Designing a nanobody against a putative tRNA adenosine deaminase-associated protein

The target was a putative tRNA adenosine deaminase-associated protein from Actinomycetota, possibly a single domain of it: MTYFAAVVTRSGHRWRTAEADLTGCESLADLGDIVGDTVGDVRLLLIEQDDEYAAIVRLDAGDDEPRAFLTDGHSADAYPLAAVVAEELTEIGTDDLADDEDAPPAHDSAPFGDAGIVADLGTDADGLLALCEHEGTLPVDVLFAVCEKAGCGEAFEELRG

The starting binder was a nanobody of 122 residues: QVQLVESGGGSVQPGGSLRLSCVVSGYINVFQGLGWFRQVPGKGLEWVSGIHKYKGNTYYADSVKGRFTISQDNAKNTVYLQMNSLKPEDTAMYYCAALSLNLRPLSSVLYWGKGTQVTVSS

Predicted starting complex, target first:
Amino acid sequence: MTYFAAVVTRSGHRWRTAEADLTGCESLADLGDIVGDTVGDVRLLLIEQDDEYAAIVRLDAGDDEPRAFLTDGHSADAYPLAAVVAEELTEIGTDDLADDEDAPPAHDSAPFGDAGIVADLGTDADGLLALCEHEGTLPVDVLFAVCEKAGCGEAFEELRG
Amino acid sequence: QVQLVESGGGSVQPGGSLRLSCVVSGYINVFQGLGWFRQVPGKGLEWVSGIHKYKGNTYYADSVKGRFTISQDNAKNTVYLQMNSLKPEDTAMYYCAALSLNLRPLSSVLYWGKGTQVTVSS
Repeated sequence: MTYFAAVVTRSGHRWRTAEADLTGCESLADLGDIVGDTVGDVRLLLIEQDDEYAAIVRLDAGDDEPRAFLTDGHSADAYPLAAVVAEELTEIGTDDLADDEDAPPAHDSAPFGDAGIVADLGTDADGLLALCEHEGTLPVDVLFAVCEKAGCGEAFEELRG
Repeated sequence: QVQLVESGGGSVQPGGSLRLSCVVSGYINVFQGLGWFRQVPGKGLEWVSGIHKYKGNTYYADSVKGRFTISQDNAKNTVYLQMNSLKPEDTAMYYCAALSLNLRPLSSVLYWGKGTQVTVSS
């Protein structure tokens, strides 16, 4: 149940960060509304939970639909919040937290979603995937690396304190 | 990472048909769609068709509507382009592409295939 979530927004050359409360979010659209209530041309929701996964949700000004990325697709089978992130990406229900003992997992442990989600912010698809593959890298460190390249690393680090 | 391998190109008479295939390997769930682009000799790169990997929505350039059909077989991680009623102006190198959201613009391409040549001539 406990997670870290932050909204990170850019206006002009200035970044702002704030912790986010995701209580009541049941869909990717709900997560998009969290960032949509903020001011900025780039708007990110960054999520980390239990050192098991990180997620990025993005809805820039003028976008119709949010984009999302999940560092570990398998976490959508175990974590309701990760399942919310993953469900809208595929329109395949991952909500069934009650696993059938004989059924294969709905998701593998590979990254899942839109690997290009922060390519314009300095971490291209191959770079993001490489961060997820690096042994010993915590999910929150993926978020730090993304924020460093985007230019909001100091703001993100301050929030984590 | 993600690899895309096209096949099915070749030479055909005007009015003929070809079916292109593109097999995807590596991280197969890190993009939202698949599409086809083409490079006509002496011209720029042109978007041809796209398919949303999960929703199944298909999209076509006006120049190929009614003649080309994009489809996919998720069990084989393969996307197809059925090309009917081919014209000499369809002669091009055809590239498969893995796409971010917004399946049309070149800026949405995450990964490119190597291309397969289609030649339409009498």

The site comprised the target's loop from Ala110 to Ala115, helical residues from Ala125 to Glu133, and a patch around Glu65, Arg67 and Thr90. The binder's CDR1 ran along the loop, CDR2 met the patch, and CDR3 touched loop, helix and patch. Numbering is sequential along each chain, rather than by an antibody scheme.

All structures and effects on binding were computed, so they are presumably reasonable estimates, but none was measured. Each mutant was made from, and compared with, the best design so far, called the template.

Asn29→Trp in CDR1 presumably made the binder inferior to the template. The asparagine had rested on target Phe112 while its backbone hydrogen-bonded to Gly113. The mutant could not be placed reliably, perhaps because a bulky indole did not fit so close to the loop.

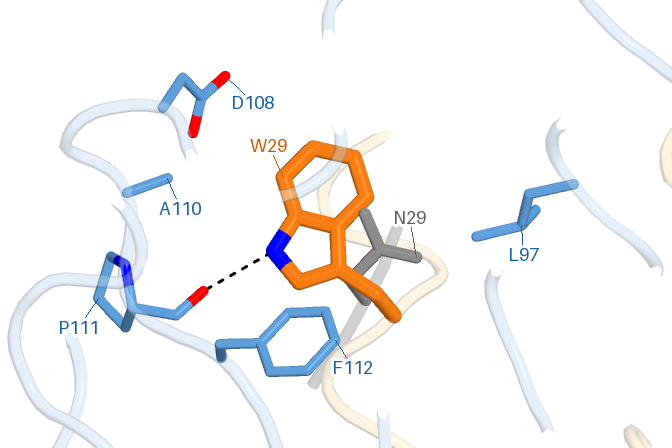
Asn29→Trp near target Ala110, Pro111 and Phe112, with the old side chain gray, the new one orange and target residues blue. These views use one predicted model apiece and draw its polar contacts as dashes; the text follows the consensus of the predictions, so the two can differ.

Following Tyr54→Gln and Tyr111→Thr, predicted binding was greatly reduced. Binder Tyr54 had lain against target Thr90, and binder Tyr111 against Ala125 and Asp126, with a hydrogen bond to the latter. No dependable complex emerged. Removing both aromatic rings probably cost packing surface, but their shares could not be separated.

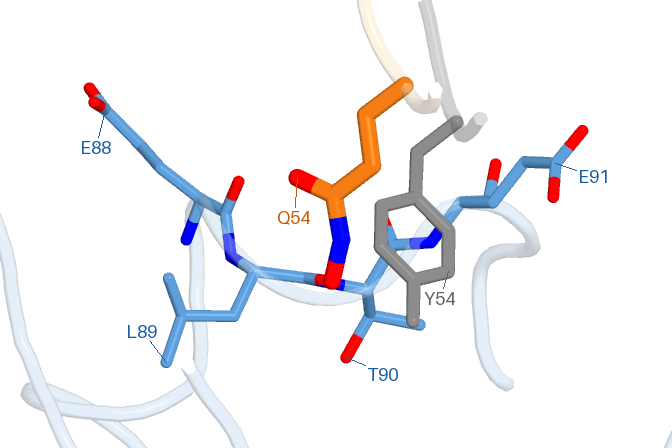
Tyr54→Gln near target Glu88, Leu89, Thr90 and Glu91.

The Tyr54→Phe mutant was expected to bind about as well as the template, and was not kept. The ring traded target Thr90 for the hydrophobic Leu89 and Phe112, while binder Gln1 left target Leu129. The hydroxyl appeared dispensable.

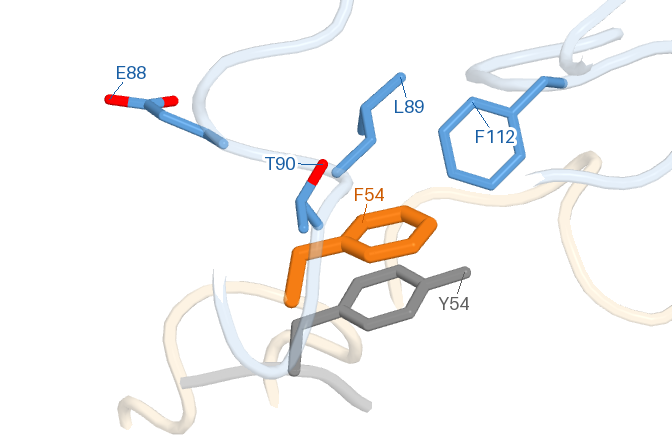
Tyr54→Phe near target Leu89, Thr90 and Phe112.

For Tyr111→Trp in CDR3, the computed call was better. Tryptophan preserved the contact with target Ala125 and the hydrogen bond to Asp126, and its packing shifted from Asp126 to Leu129. The larger ring plausibly covered more nonpolar helix surface while still offering a donor to the carboxylate. This mutant became the template.

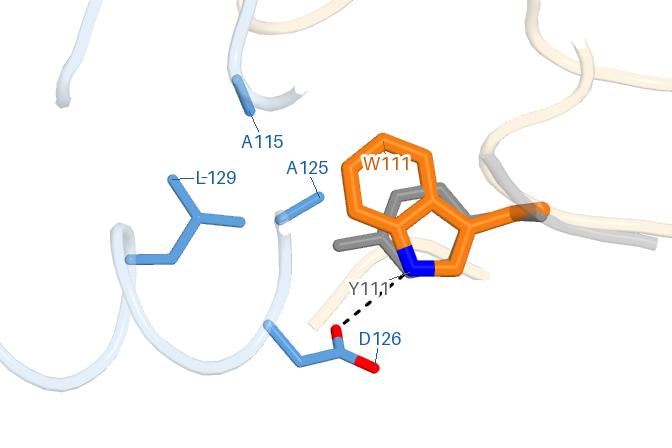
Tyr111→Trp beside target Ala125, Asp126 and Leu129.

The binder bearing Val30→Thr and Leu101→Lys was predicted to underperform the template. Threonine retained valine's contacts with target Pro111 and Leu129 and its backbone bond to Ala115, but no longer packed against Ala115. Lysine touched target Glu65 as well as leucine's partner, Arg67. A hydroxyl among nonpolar groups, or a positive charge beside arginine, could have been responsible.

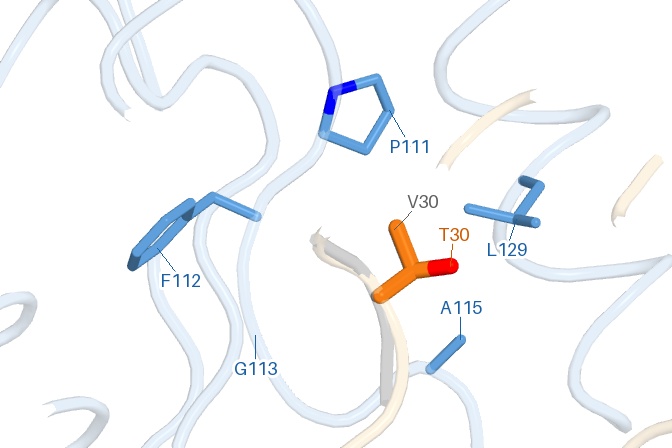
Val30→Thr among target Pro111, Ala115 and Leu129.

Together, Tyr27→Val and Tyr54→Ala presumably left the binder weaker than the template. Binder Tyr27 had covered target Ala110, Pro111, Leu129 and Glu133, hydrogen-bonding to the glutamate, whereas valine only grazed that surface. Binder Ala54 gained a backbone bond to target Ile92, where tyrosine had merely brushed Phe112. The contacts suggested position 27 as the costlier change, without proving it.

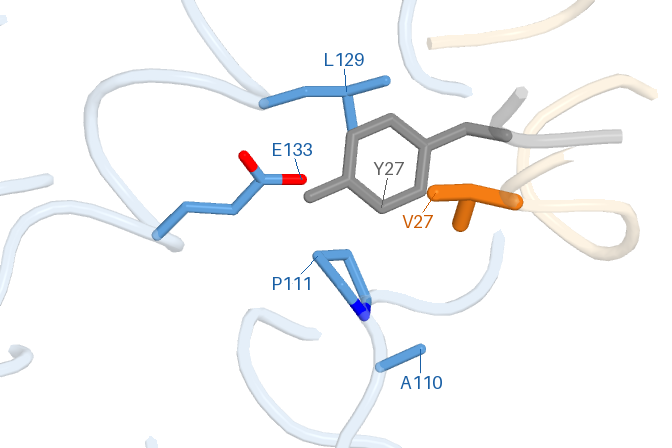
Tyr27→Val facing target Ala110, Pro111, Leu129 and Glu133.

After Tyr27→Asp and Leu101→Pro, modelled binding fell sharply. The tyrosine had spanned the target's loop and helix, and the leucine had leaned on target Arg67, but the mutant's position was too uncertain to assign contacts. Aspartate might have repelled target Glu133, and proline might have distorted CDR3.

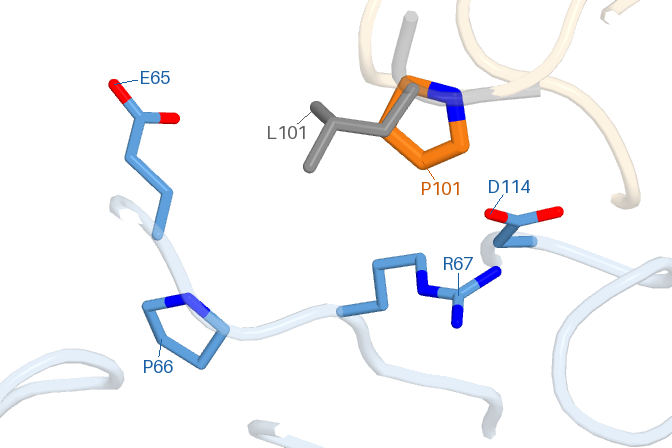
Leu101→Pro, laid onto the template's pose, near target Glu65, Pro66, Arg67 and Asp114.

Tyr54→Phe, now tried alongside Trp111, gave a mutant expected to bind as tightly as the template. A glancing contact with target Phe112 became firmer packing, evidently too small a change to matter. The template kept its tyrosine.

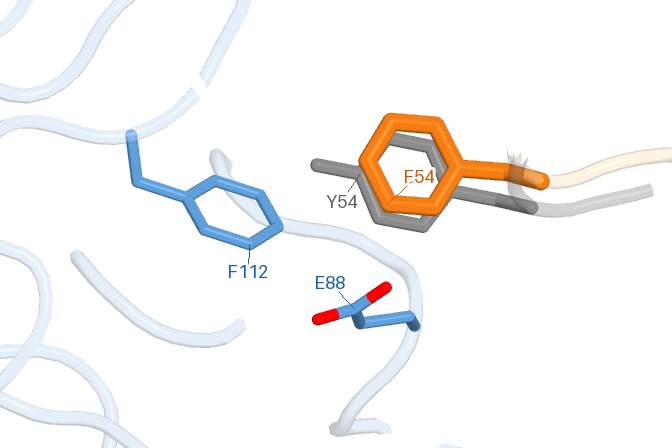
Tyr54→Phe near target Glu88 and Phe112.

For Gln32→Val with Leu101→Tyr, the predicted verdict was better. Valine sat against target Asp114, as glutamine had. Tyrosine kept leucine's contact with target Arg67, added packing and a hydrogen bond at Asp63, and bonded through its backbone to Asp114. A ring with a polar tip plausibly suited this charged patch, although neither mutation was tested alone. Binder Val30 stopped packing on target Ala115, so that contact seemed inessential. Both mutations entered the template.

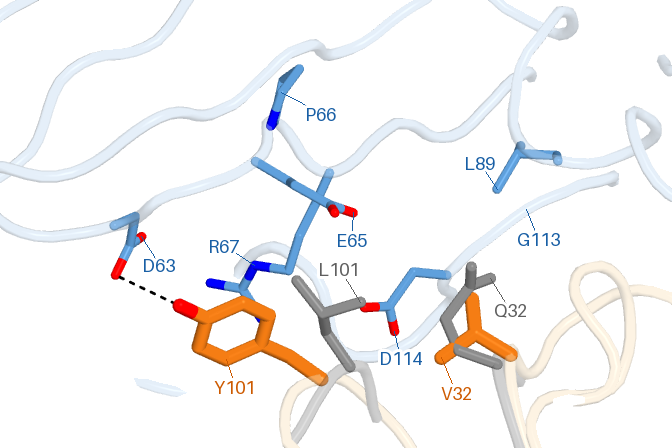
Leu101→Tyr and Gln32→Val near target Asp63, Arg67 and Asp114.

The binder carrying Tyr27→Ser and Phe31→Met fell short of the template in the prediction. Serine held none of tyrosine's contacts with the target's loop and helix, and methionine only skimmed target Gly113, to which binder Phe31 had made a backbone bond. Binder Val30 regained target Ala115, but CDR1 had probably lost too much elsewhere.

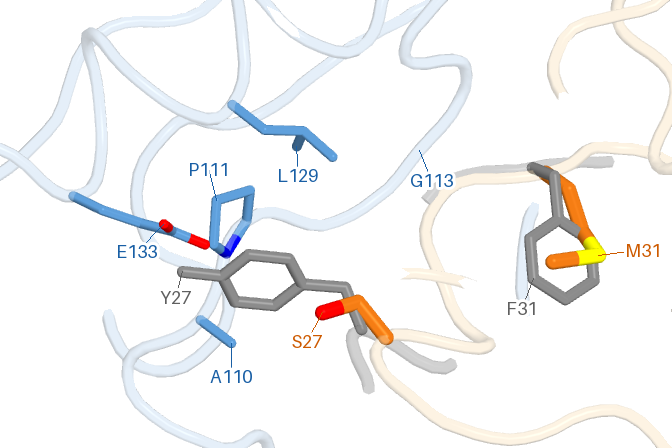
Tyr27→Ser and Phe31→Met near target Pro111, Gly113, Leu129 and Glu133.

Tyr54→Phe combined with Pro105→Ser presumably made the binder superior to the template. Phenylalanine kept target Leu89 and Phe112, released Thr90 and gained a backbone bond to Ile92. Neither residue at binder position 105 touched the target consistently. Binder Ser100 acquired a hydrogen bond to target Arg67, while Tyr101 lost its backbone bond to Asp114. Since Tyr54→Phe alone had been neutral in earlier templates, removing proline may have let CDR3 settle differently, but the credit could not be assigned. Both mutations were carried forward.

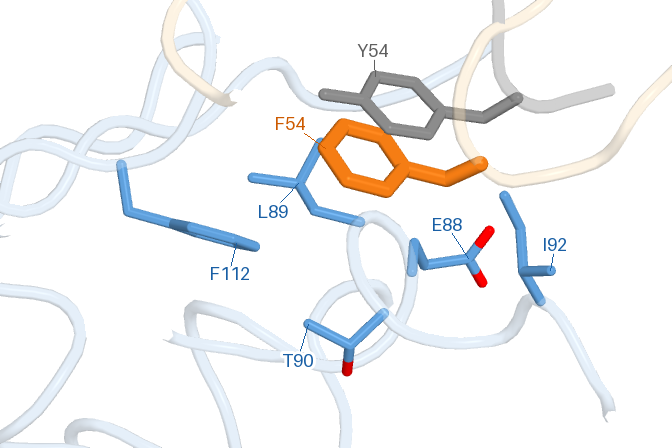
Tyr54→Phe near target Leu89, Thr90, Ile92 and Phe112.

Following Ile28→Asn and Leu110→Thr, computed binding was reduced. Binder position 28 had no stable target contact before or after. Leucine had bridged target Gly116 and Ala125, whereas the shorter threonine reached only Ala125, and binder Trp111 added packing on target Asp126. Lost nonpolar coverage was a plausible cause, as was an indirect effect on the shape of CDR1.

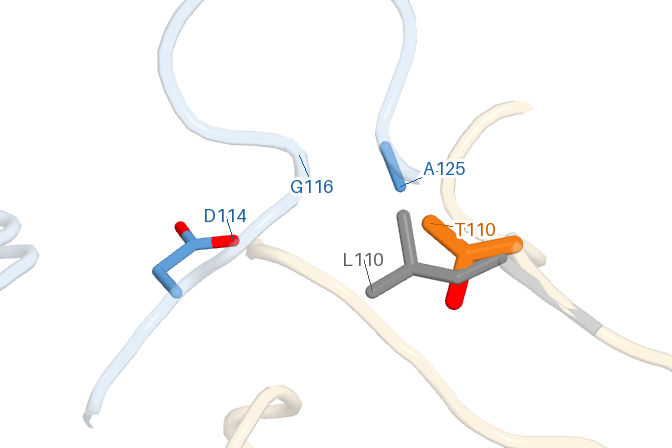
Leu110→Thr near target Asp114, Gly116 and Ala125.

The Leu106→Glu mutant was expected to match the template, and was set aside. Neither side chain engaged the target, which probably explained why the new charge was tolerated. Binder Gln1 lost a hydrogen bond to target Glu133 at no evident cost.

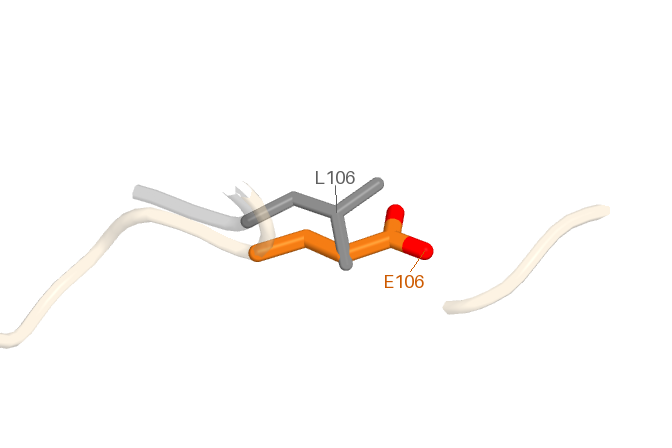
Leu106→Glu, with no target residue close enough to be drawn.

For Asn57→Thr in CDR2, the modelled call was no difference. Both small polar residues stayed clear of the target, and the template was retained.

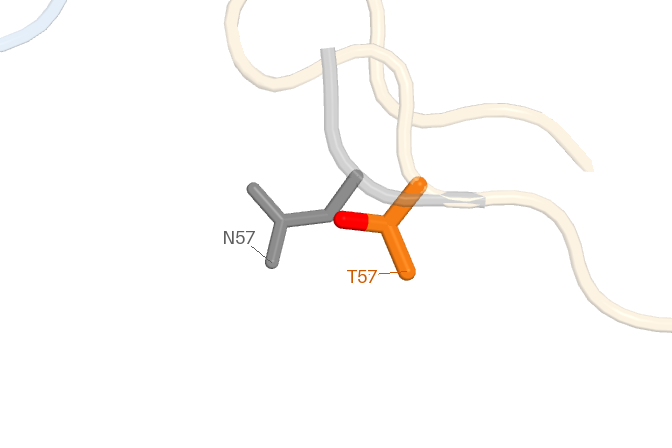
Asn57→Thr, with no target residue near enough to appear.

The binder bearing the reversion Trp111→Tyr was predicted to underperform the template. Tyrosine still hydrogen-bonded to target Asp126 and touched Ala125, but packed on Asp126 instead of Leu129. Binder Leu110 also lost target Ala125, although Val30 recovered Ala115. This supported the inference that tryptophan's advantage lay in its nonpolar reach.

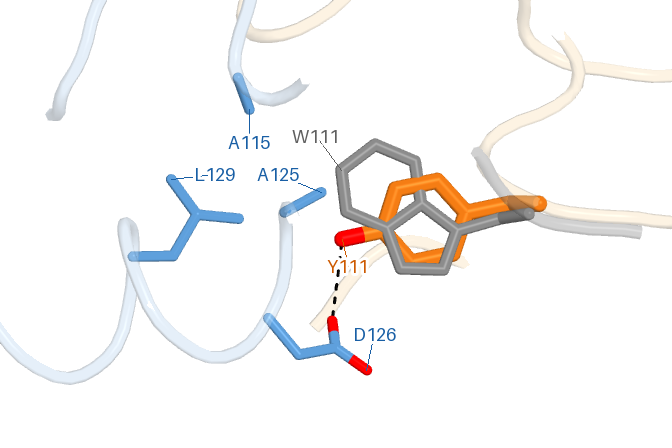
Trp111→Tyr beside target Ala125, Asp126 and Leu129.

The best design therefore carried Gln32→Val, Tyr54→Phe, Leu101→Tyr, Pro105→Ser and Tyr111→Trp. It was predicted to bind far better than the start, with a confidently modelled interface: QVQLVESGGGSVQPGGSLRLSCVVSGYINVFVGLGWFRQVPGKGLEWVSGIHKFKGNTYYADSVKGRFTISQDNAKNTVYLQMNSLKPEDTAMYYCAALSYNLRSLSSVLWWGKGTQVTVSS

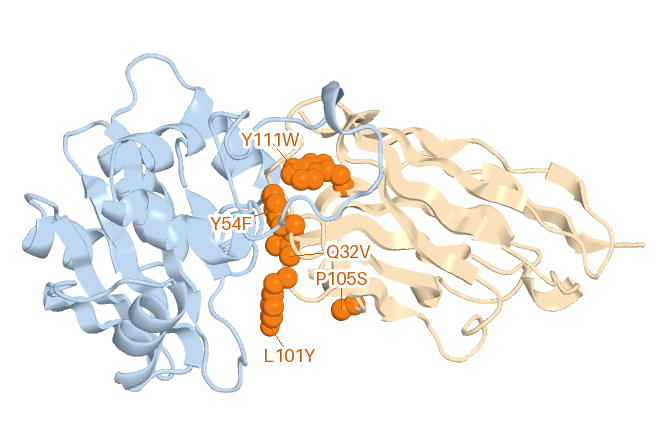
The final complex, with the target pale blue, the binder pale orange and the side chains that differ from the start as orange spheres.

The predictions favored large aromatic residues with hydrogen-bond donors against the target's helix. The clearest preference was for binder Trp111, covering target Ala125 and Leu129 and bonding to Asp126. Binder Tyr27, spanning target Pro111 and Leu129 and bonding to Glu133, also appeared important, although it was only ever replaced alongside another residue. Along the target's loop, the favored design kept a compact Asn29, nonpolar Val30 and Leu110, and CDR1 backbone bonds to target Gly113 and Ala115.

At the neighbouring patch, the predictions accepted either tyrosine or phenylalanine at binder position 54, near target Leu89 and Phe112. They favored Tyr101 against target Arg67, together with Val32, and Ser105 together with Phe54. Binder Lys55 paired with target Glu65 and Ser100 bonded to Arg67 and Asp114, but neither was varied, while positions 57 and 106 tolerated the substitutions tried. The changes to avoid were tryptophan at 29, a return to tyrosine at 111 and, on the weaker evidence of paired mutations, small residues at 27, 54 or 111, threonine at 30 or 110, and lysine or proline at 101.